# Side-chain edits in a minibinder against MepM

The target is murein DD-endopeptidase MepM from Nitrososphaerota, possibly just one domain of it. Its binding site is built mostly from loops and mixes nonpolar side chains with polar and charged ones.

Target sequence: MSSKNSYSLPILKRLITRIDRTSSPAHVGKLKNAVDFLAPIGTPVLAAAEGVVTYVEDRYNIGGPDFSYQKFSNFIVLRHSNDEFSRYDHLNCQSSKVKVNQRVRCGEHIANVGMTGFTFVPHLHFQVFVFTGPNIWVDYVTLAISFVEDV

Starting minibinder, 75 residues: QNYVNYANLTPKQKKLYIAFLKSMTDGDPKGAKKDSKALVKQFKKDGDDATAAVVEKMYKIFKDDGGEYDMSPFV

Structure prediction before any mutation:
């Protein structure tokens, strides 16, 4: 199922080292449609569409190839038109430039690439999703992302 | 070590590891328990008790976090 909204790249194309849709063994189940953007730590993360910030976590400075770190990923969630949401993971510690309920424009600098949580290399984990029930942590499915530009 | 090195897995181990990851990312505690046990059994059969212990620890972390798995364990 594809997104109804079109999304811009969450990192300037010239700053992306690699775009990976399929090589991660963890892009299965609900994470099937997630996209990884490899980029150096500190690379600006951009809002992929206009929307409202619904969640911010940026306090953790813990990350690496250790599964016990999985709960220490920093992330932002935006709500967009058509009840679609975007999520931006592995953000650098204290790099959020936005707060919950803040309206953002497409392309607005909202945080920086980090290596927080369970991860092996600096990158942005990016997904677009819809809710399927009341539990916001499990009741969702990711959408095949319609990007404004071919990526 | 608290991760499974996917690149070094046999095809059978990879299939079982992907199933375990899927049950965790789906937030399916019963499935995650079943899949972790199958994966542990396979690693022990293959003589890799160290990786079997990592899988048991991964399941325990998932369970202790309330069966919520919020992230890709790779990339």
């Amino acid at each position: 199922m594809s997104s109804k909204n079109s999304y811009s790249l969450p990192i300037l194309k010239r700053l992306i080292t690699r775009i990976d849709r399929t090589s991660s063994p963890a892009h299965v189940g609900k994470l099937k449609n997630a996209v990884d953007f490899l980029a150096p730590i500190g690379t600006p993360v951009l809002a992929a569409a206009e929307g409202v910030v619904t969640y911010v976590e940026d306090r953790y400075n813990i990350g690496g190839p250790d599964f016990s770190y999985q709960k220490f990923s920093n992330f932002i969630v935006l709500r967009h038109s058509n009840d679609e949401f975007s999520r931006y993971d592995h953000l650098n510690c204290q790099s959020s430039k936005v707060k919950v309920n803040q309206r953002v424009r497409c392309g607005e600098h909202i945080a920086n690439v980090g290596m927080t949580g369970f991860t092996f290399v600096p990158h942005l984990h990016f997904q677009v999703f819809v809710f399927t029930g009341p539990n916001i942590w499990v009741d969702y499915v990711t959408l095949a992302i319609s990007f404004v530009e071919d990526v | 070590q608290n991760y499974v090195n996917y690149a070094n897995l046999t095809p059978k181990q990879k299939k079982l590891y992907i199933a375990f990851l899927k049950s965790m990312t789906d937030g399916d505690p019963k499935g995650a328990k079943k899949d972790s046990k199958a994966l542990v059994k396979q690693f022990k059969k293959d003589g890799d008790d160290a990786t079997a212990a990592v899988v048991e620890k991964m399941y325990k972390i998932f369970k202790d976090d309330g069966g919520e798995y919020d992230m890709s364990p790779f990339v």

At the start, binder helix 1 lies against the target loop from P25 to L31, helix 3 meets target F67, and the C-terminal loop reaches target R87, F120 and W137. All structures and outcomes here come from computation, not experiment. Each design is made from, and compared with, the best so far: the incumbent.

1. Should we worry that N2Y and Y3M might wreck binding? Yes, binding is predicted to worsen. In the binder's N-terminal loop, N2 hydrogen-bonds to target D66 and the F67 backbone, while Y3 rests on target P65, F118 and F120. The variant cannot be placed reliably, so neither edit can be singled out.

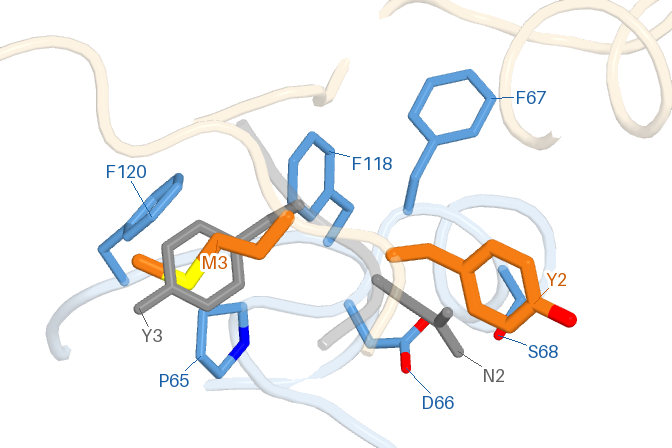
N2Y and Y3M near target P65, D66, F67 and F118, with old side chains gray, new ones orange and target residues blue. In every panel, a dashed line is a polar contact in that particular model; the text goes by what most predictions agree on, which may be fewer bonds.

2. Does the D70P and V75F design bind more tightly than the incumbent? Yes, it is predicted to, and both edits carry forward. In the binder's C-terminal loop, P70 gives up a salt bridge to target R87. Position 75 trades target H123 for P25, A26, F118, T119 and F120, adding a backbone hydrogen bond to F118. The larger ring plausibly suits this nonpolar patch, though the whole binder also shifts.

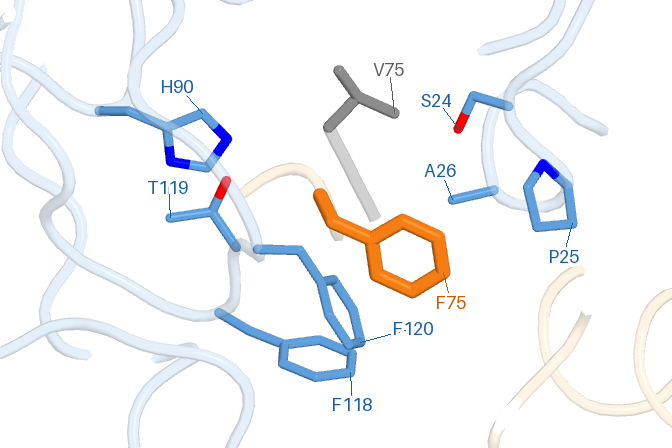
V75F beside target P25, A26, F118 and F120.

3. What do L21I and M71E do to the interaction? They are predicted to loosen it greatly. Binder L21, in helix 1, touches target P25 and A26, while loop residue M71 lies against target W137. Branching near the helix backbone or charging a nonpolar contact could each hurt, but the variant's placement is too uncertain to tell.

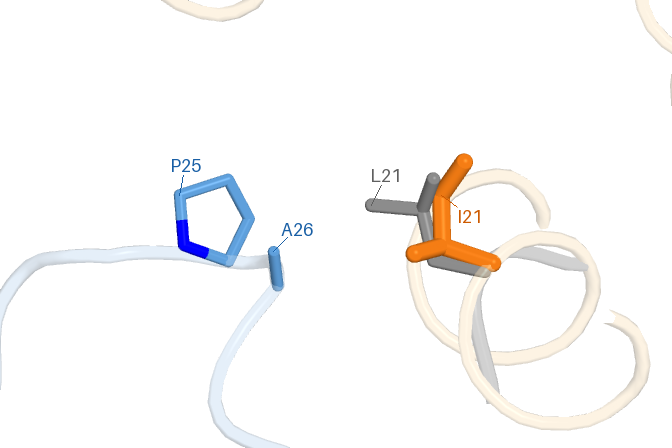
L21I by target P25 and A26, with the variant overlaid on the incumbent's pose.

4. Are M58W and P73A a threat to binding? Yes, predicted binding is far worse. Binder M58 in helix 3 meets target F67, and P73 in the C-terminal loop sits against target D89 and H125. Tryptophan may be too bulky, but no dependable model of the complex emerges to check that.

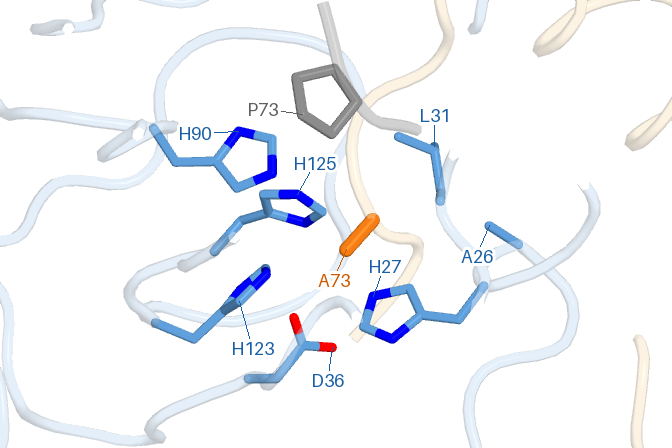
P73A near target H90, H123 and H125, with the variant overlaid on the incumbent's pose.

5. Do I18L, L21F and F75L give a tighter grip? No, the modelled grip is weaker. In helix 1, L18 still touches target P25, while F21 keeps only target A26. Binder L75 leaves the patch around target F118 for H125, losing its backbone hydrogen bond. That departure is a plausible cause, though it is not isolated.

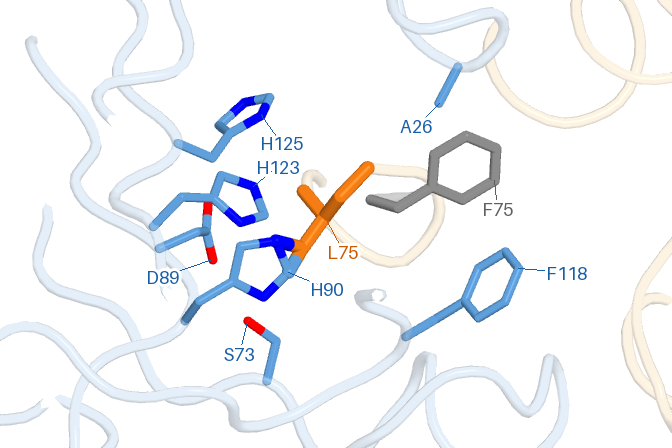
F75L among target A26, F118, H123 and H125.

6. How do S72A and F74I affect the interaction? They are expected to loosen it. Binder A72 lacks the hydroxyl that bonded to the backbone of target Q70, and position 74 moves from target F67, Q70 and F118 to the more polar D89 and H125. Neighbouring binder F75 also loses its backbone bond to target F118, suggesting a rearranged loop.

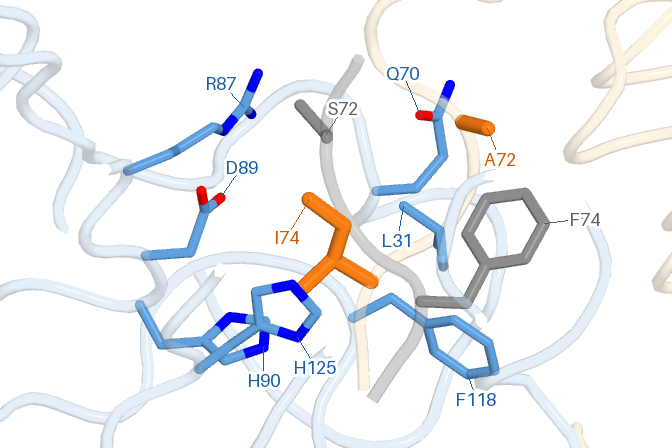
S72A and F74I with target L31, Q70, D89, F118 and H125.

7. Could G27A, P70D and P73G spoil binding? No, they are predicted to enhance it, and all three join the incumbent. A27, just past helix 1, gains contact with target V138. The restored D70 pairs with target R87 again and leans on W137. Binder G73 replaces proline's packing with backbone hydrogen bonds to target H90 and H125, perhaps because glycine bends more freely. The credit cannot be divided.

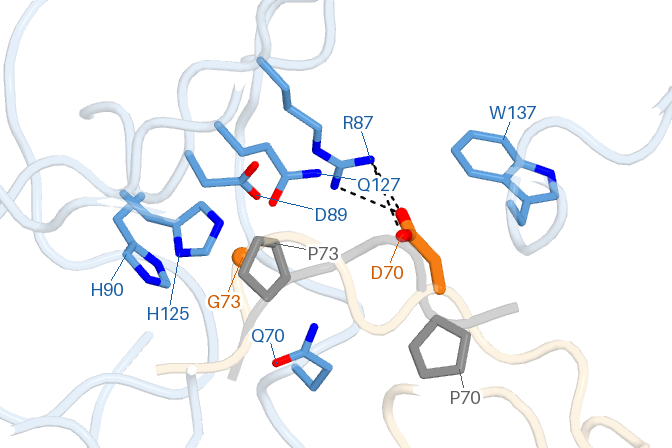
P70D and P73G with target R87, H90, H125 and W137.

8. Is binding tighter with Y69T, G73K and F74Y? No, it is computed to be much weaker. All three sit in the binder's C-terminal loop. T69 lets go of target F67, Q70 and K71; K73 loses glycine's backbone bonds and lies against target Q70, S73 and F75; Y74 loses target A26 and F118. Any of these losses could matter.

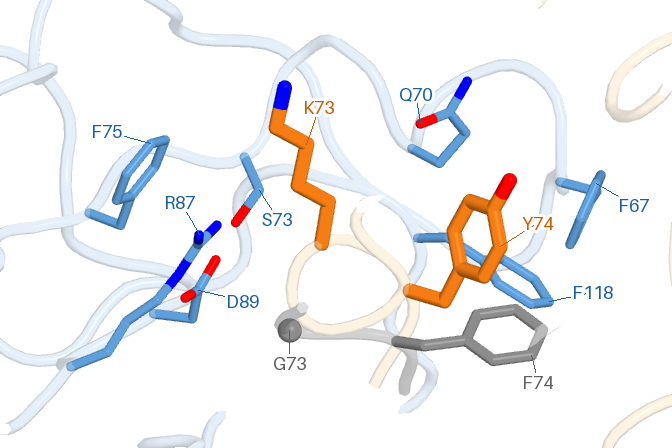
G73K and F74Y near target F67, Q70, S73 and F75.

9. What does M71L do to the interaction? It loosens it sharply in the prediction. In the incumbent, binder M71 now rests on target F67, whereas leucine only grazes target L31, Q70 and Y140. Both flanking binder residues lose backbone bonds to target Q70. Since leucine is also nonpolar, methionine's long, unbranched shape seems to be what counts.

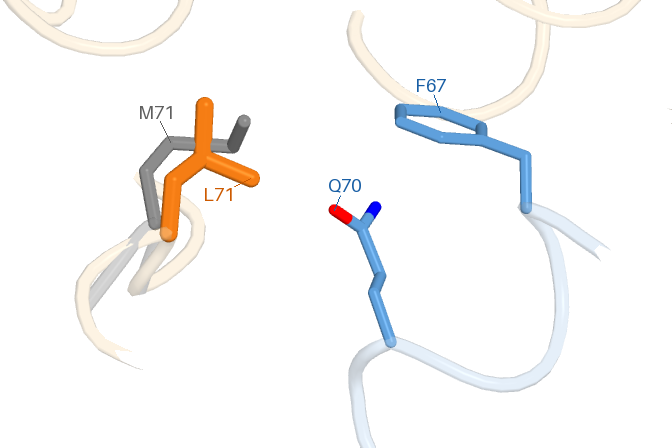
M71L beside target F67 and Q70.

10. Should Y69M make us nervous about binding? No, it is expected to help, and it is kept. This binder loop position holds on to target F67 and Q70 while releasing K71, and binder K57 gains a salt bridge to target D66. A flexible methionine may settle against this surface more easily than a rigid ring.

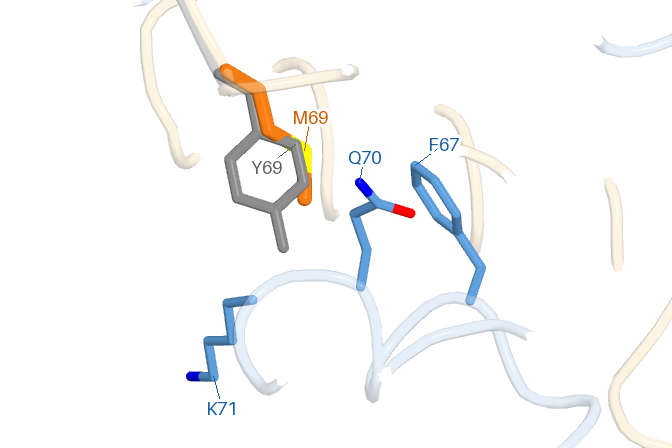
Y69M beside target F67, Q70 and K71.

11. Does the I18Y and I61A design hold the target more tightly? No, predicted binding is far weaker. In helix 1, Y18 makes fuller contact with target P25 and V28. In helix 3, the smaller A61 keeps target F67 but loses S68, and binder M71 slips off F67. Thinner packing around that ring may be responsible, but the edits are not separated.

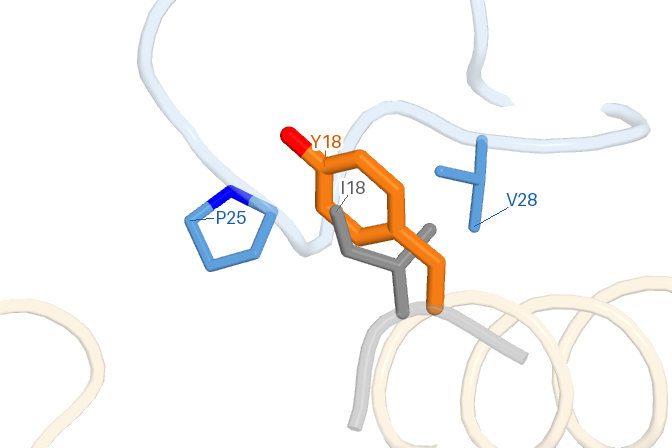
I18Y next to target P25 and V28.

12. What happens to the interaction with L21F, E68K and F74L? It is predicted to loosen greatly. Binder K68 loses glutamate's hydrogen bond to target N135. Yet binder F21 spreads from target P25 onto A26, F67 and F118, and binder L74 keeps its predecessor's partners. The contacts do not readily explain so large a drop.

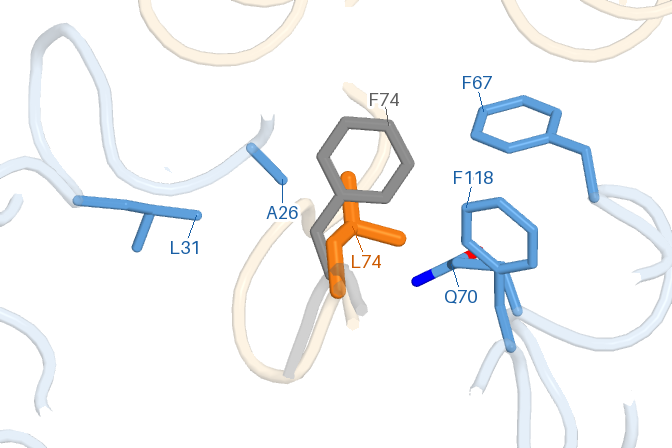
F74L among target A26, F67, Q70 and F118.

13. Is there reason to fear F74E? Yes, modelled binding is far worse. Binder F74 nestles against target A26, F67 and F118, while glutamate only brushes the surface, including acidic target D36. Binder S72 also loses hydrogen bonds to target Q70, Q127 and Y140. A charge probably cannot occupy this greasy spot, which unsettles the surrounding loop.

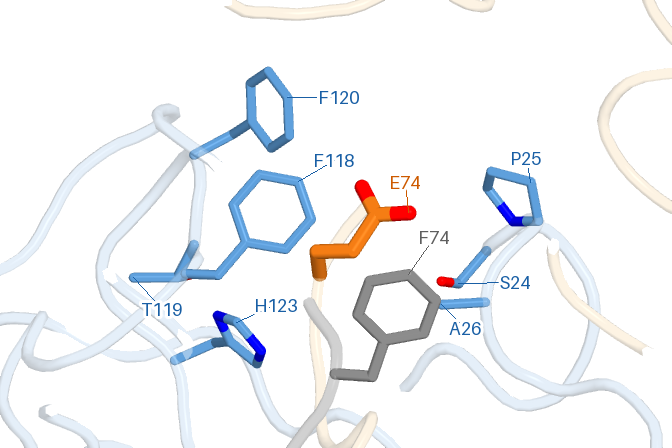
F74E near target A26, F118 and F120, with the incumbent overlaid on the variant's pose.

14. Does G73Y bind more tightly than the incumbent? No, much less tightly, by prediction. Tyrosine touches target Q70, K71, S73, F75 and R87, but the backbone bonds to target H90 and H125 vanish, as they did with lysine. A side chain here seems to prevent the binder's backbone from approaching closely.

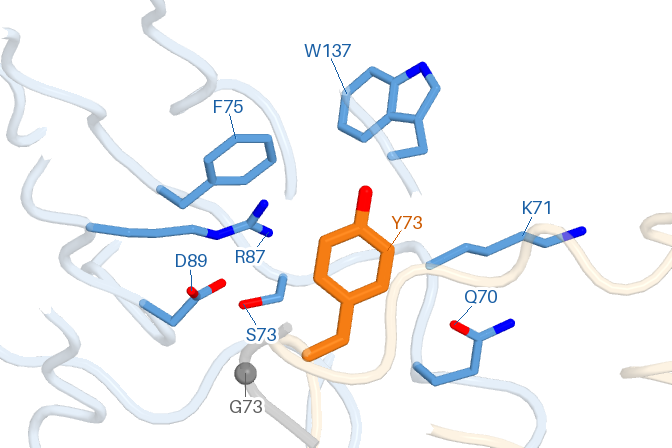
G73Y with target Q70, K71, S73, F75 and R87.

15. What does K22E do to the interaction? Nothing notable; predicted binding holds, and the incumbent keeps K22. This helix 1 position stays on target V28 and gives up G29, which binder D26 picks up. Tolerance of a reversed charge suggests that the lysine's charge contributes little.

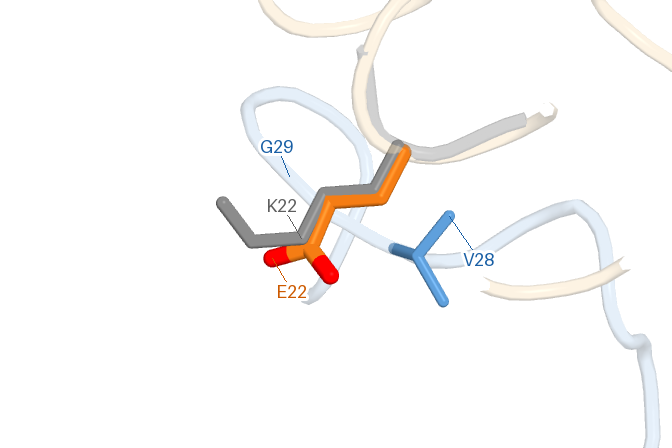
K22E beside target V28 and G29.

16. Might N2Y, K22Y and K57Y harm binding? Yes, it is expected to worsen. Binder Y22 keeps lysine's contacts, but Y2 loses a hydrogen bond to target D66, and Y57 in helix 3 swaps a salt bridge for hydrogen bonds to target D66 and S68. That acidic residue may prefer its earlier partners.

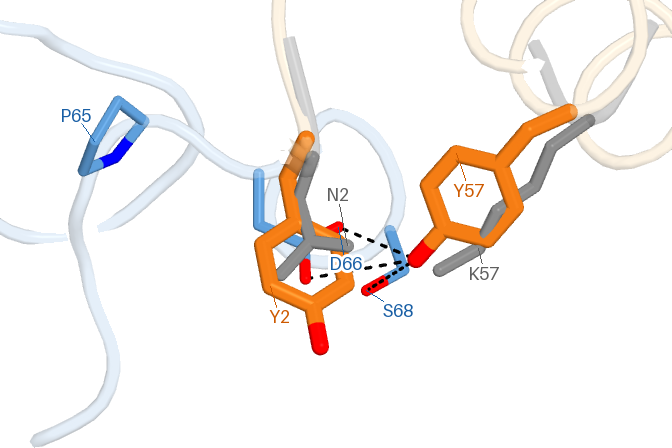
N2Y and K57Y around target P65, D66 and S68.

17. Do T25I and F74I make a tighter binder? Yes, in the prediction, and both carry forward. In helix 1, I25 trades a hydrogen bond to the target V28 backbone for broader packing against A26, K30 and L31. Binder I74 stays on target F67 and F118, unlike in design 6. The loop, now carrying both S72 and G73, may position it better, or T25I may supply the gain.

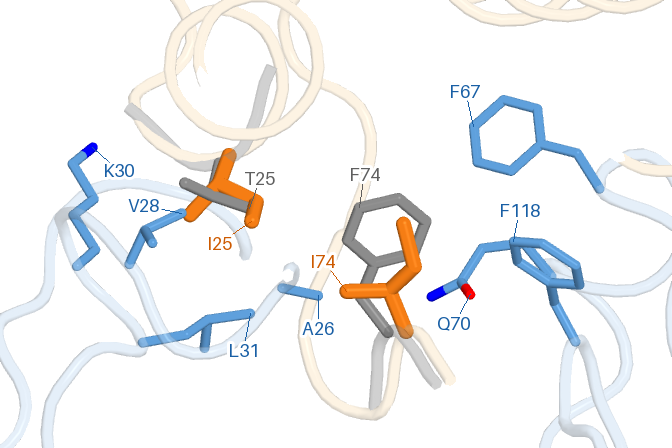
T25I and F74I with target A26, K30, L31, F67 and F118.

18. How does the interaction respond to K22E and I61M? It is computed to loosen. Binder E22 still touches target V28 and G29, and binder M61 still touches target F67 and S68, so these contacts explain little. Since K22E alone was neutral in an earlier incumbent, suspicion falls on the changed shape at position 61.

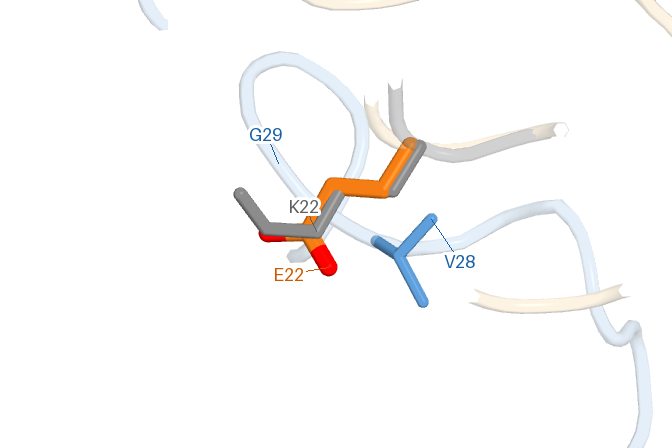
K22E next to target V28 and G29.

19. Should we be concerned about Y6F, K22F and M71Q? Yes, predicted binding falls steeply. Binder F6 and F22 keep their predecessors' contacts with the target's P25 loop. Binder Q71, however, leaves target F67 for R87, Y140 and a hydrogen bond to Q127. This echoes M71L and points to the loss of methionine as the likeliest cause.

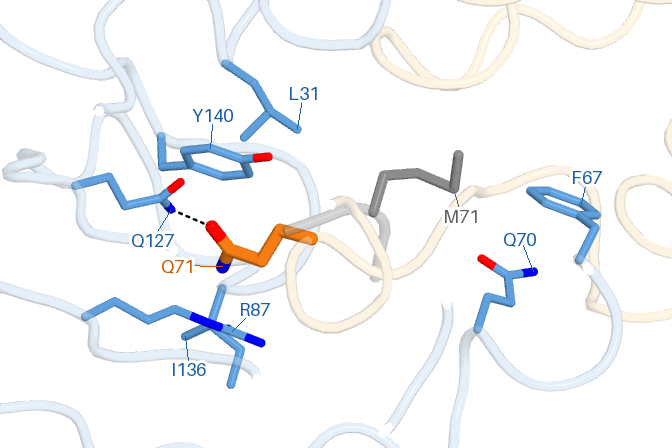
M71Q among target F67, R87, Q127 and Y140.

The best overall is design 17, predicted to bind far better than the start. It carries T25I, G27A, Y69M, P73G, F74I and V75F, with position 70 back at its original aspartate.

Final sequence: QNYVNYANLTPKQKKLYIAFLKSMIDADPKGAKKDSKALVKQFKKDGDDATAAVVEKMYKIFKDDGGEMDMSGIF

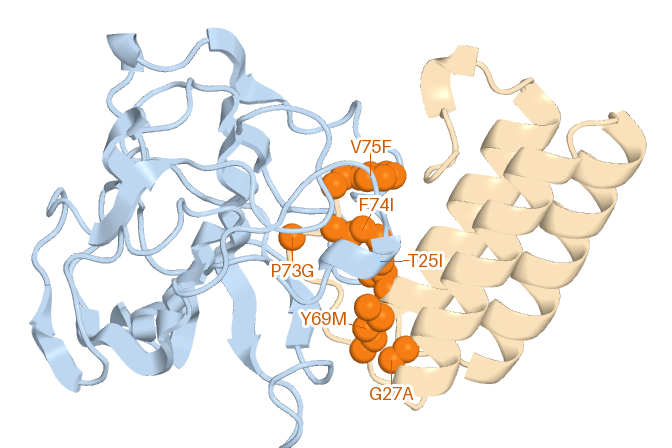
The final complex, with the target pale blue, the binder pale orange and side chains that differ from the start as orange spheres.

So what does this target want? The predictions favor an interface carried by the binder's C-terminal loop. Its nonpolar side chains cover the target's aromatic rings: M69 and M71 on F67, isoleucine or phenylalanine at 74 against F67 and F118, and binder F75 on the patch formed by target P25, A26, F118 and F120. Polar contacts lie in between, with binder D70 pairing with target R87, S72 bonding to target Q127 and Y140, and the G73 backbone bonding to target H90 and H125. Single edits give the clearest support for methionine at 69 and 71, glycine at 73 and a nonpolar residue at 74.

With less certainty, the predictions favor aliphatic L21 and I25 against the target's P25 loop, M58 and I61 around target F67, and N2 and K57 beside target D66. Binder position 22 appears tolerant of either charge. They disfavor bulk at 73, leucine or polar replacements at 71, a negative charge at 74, and larger side chains that win contacts at the expense of the loop's backbone hydrogen bonds.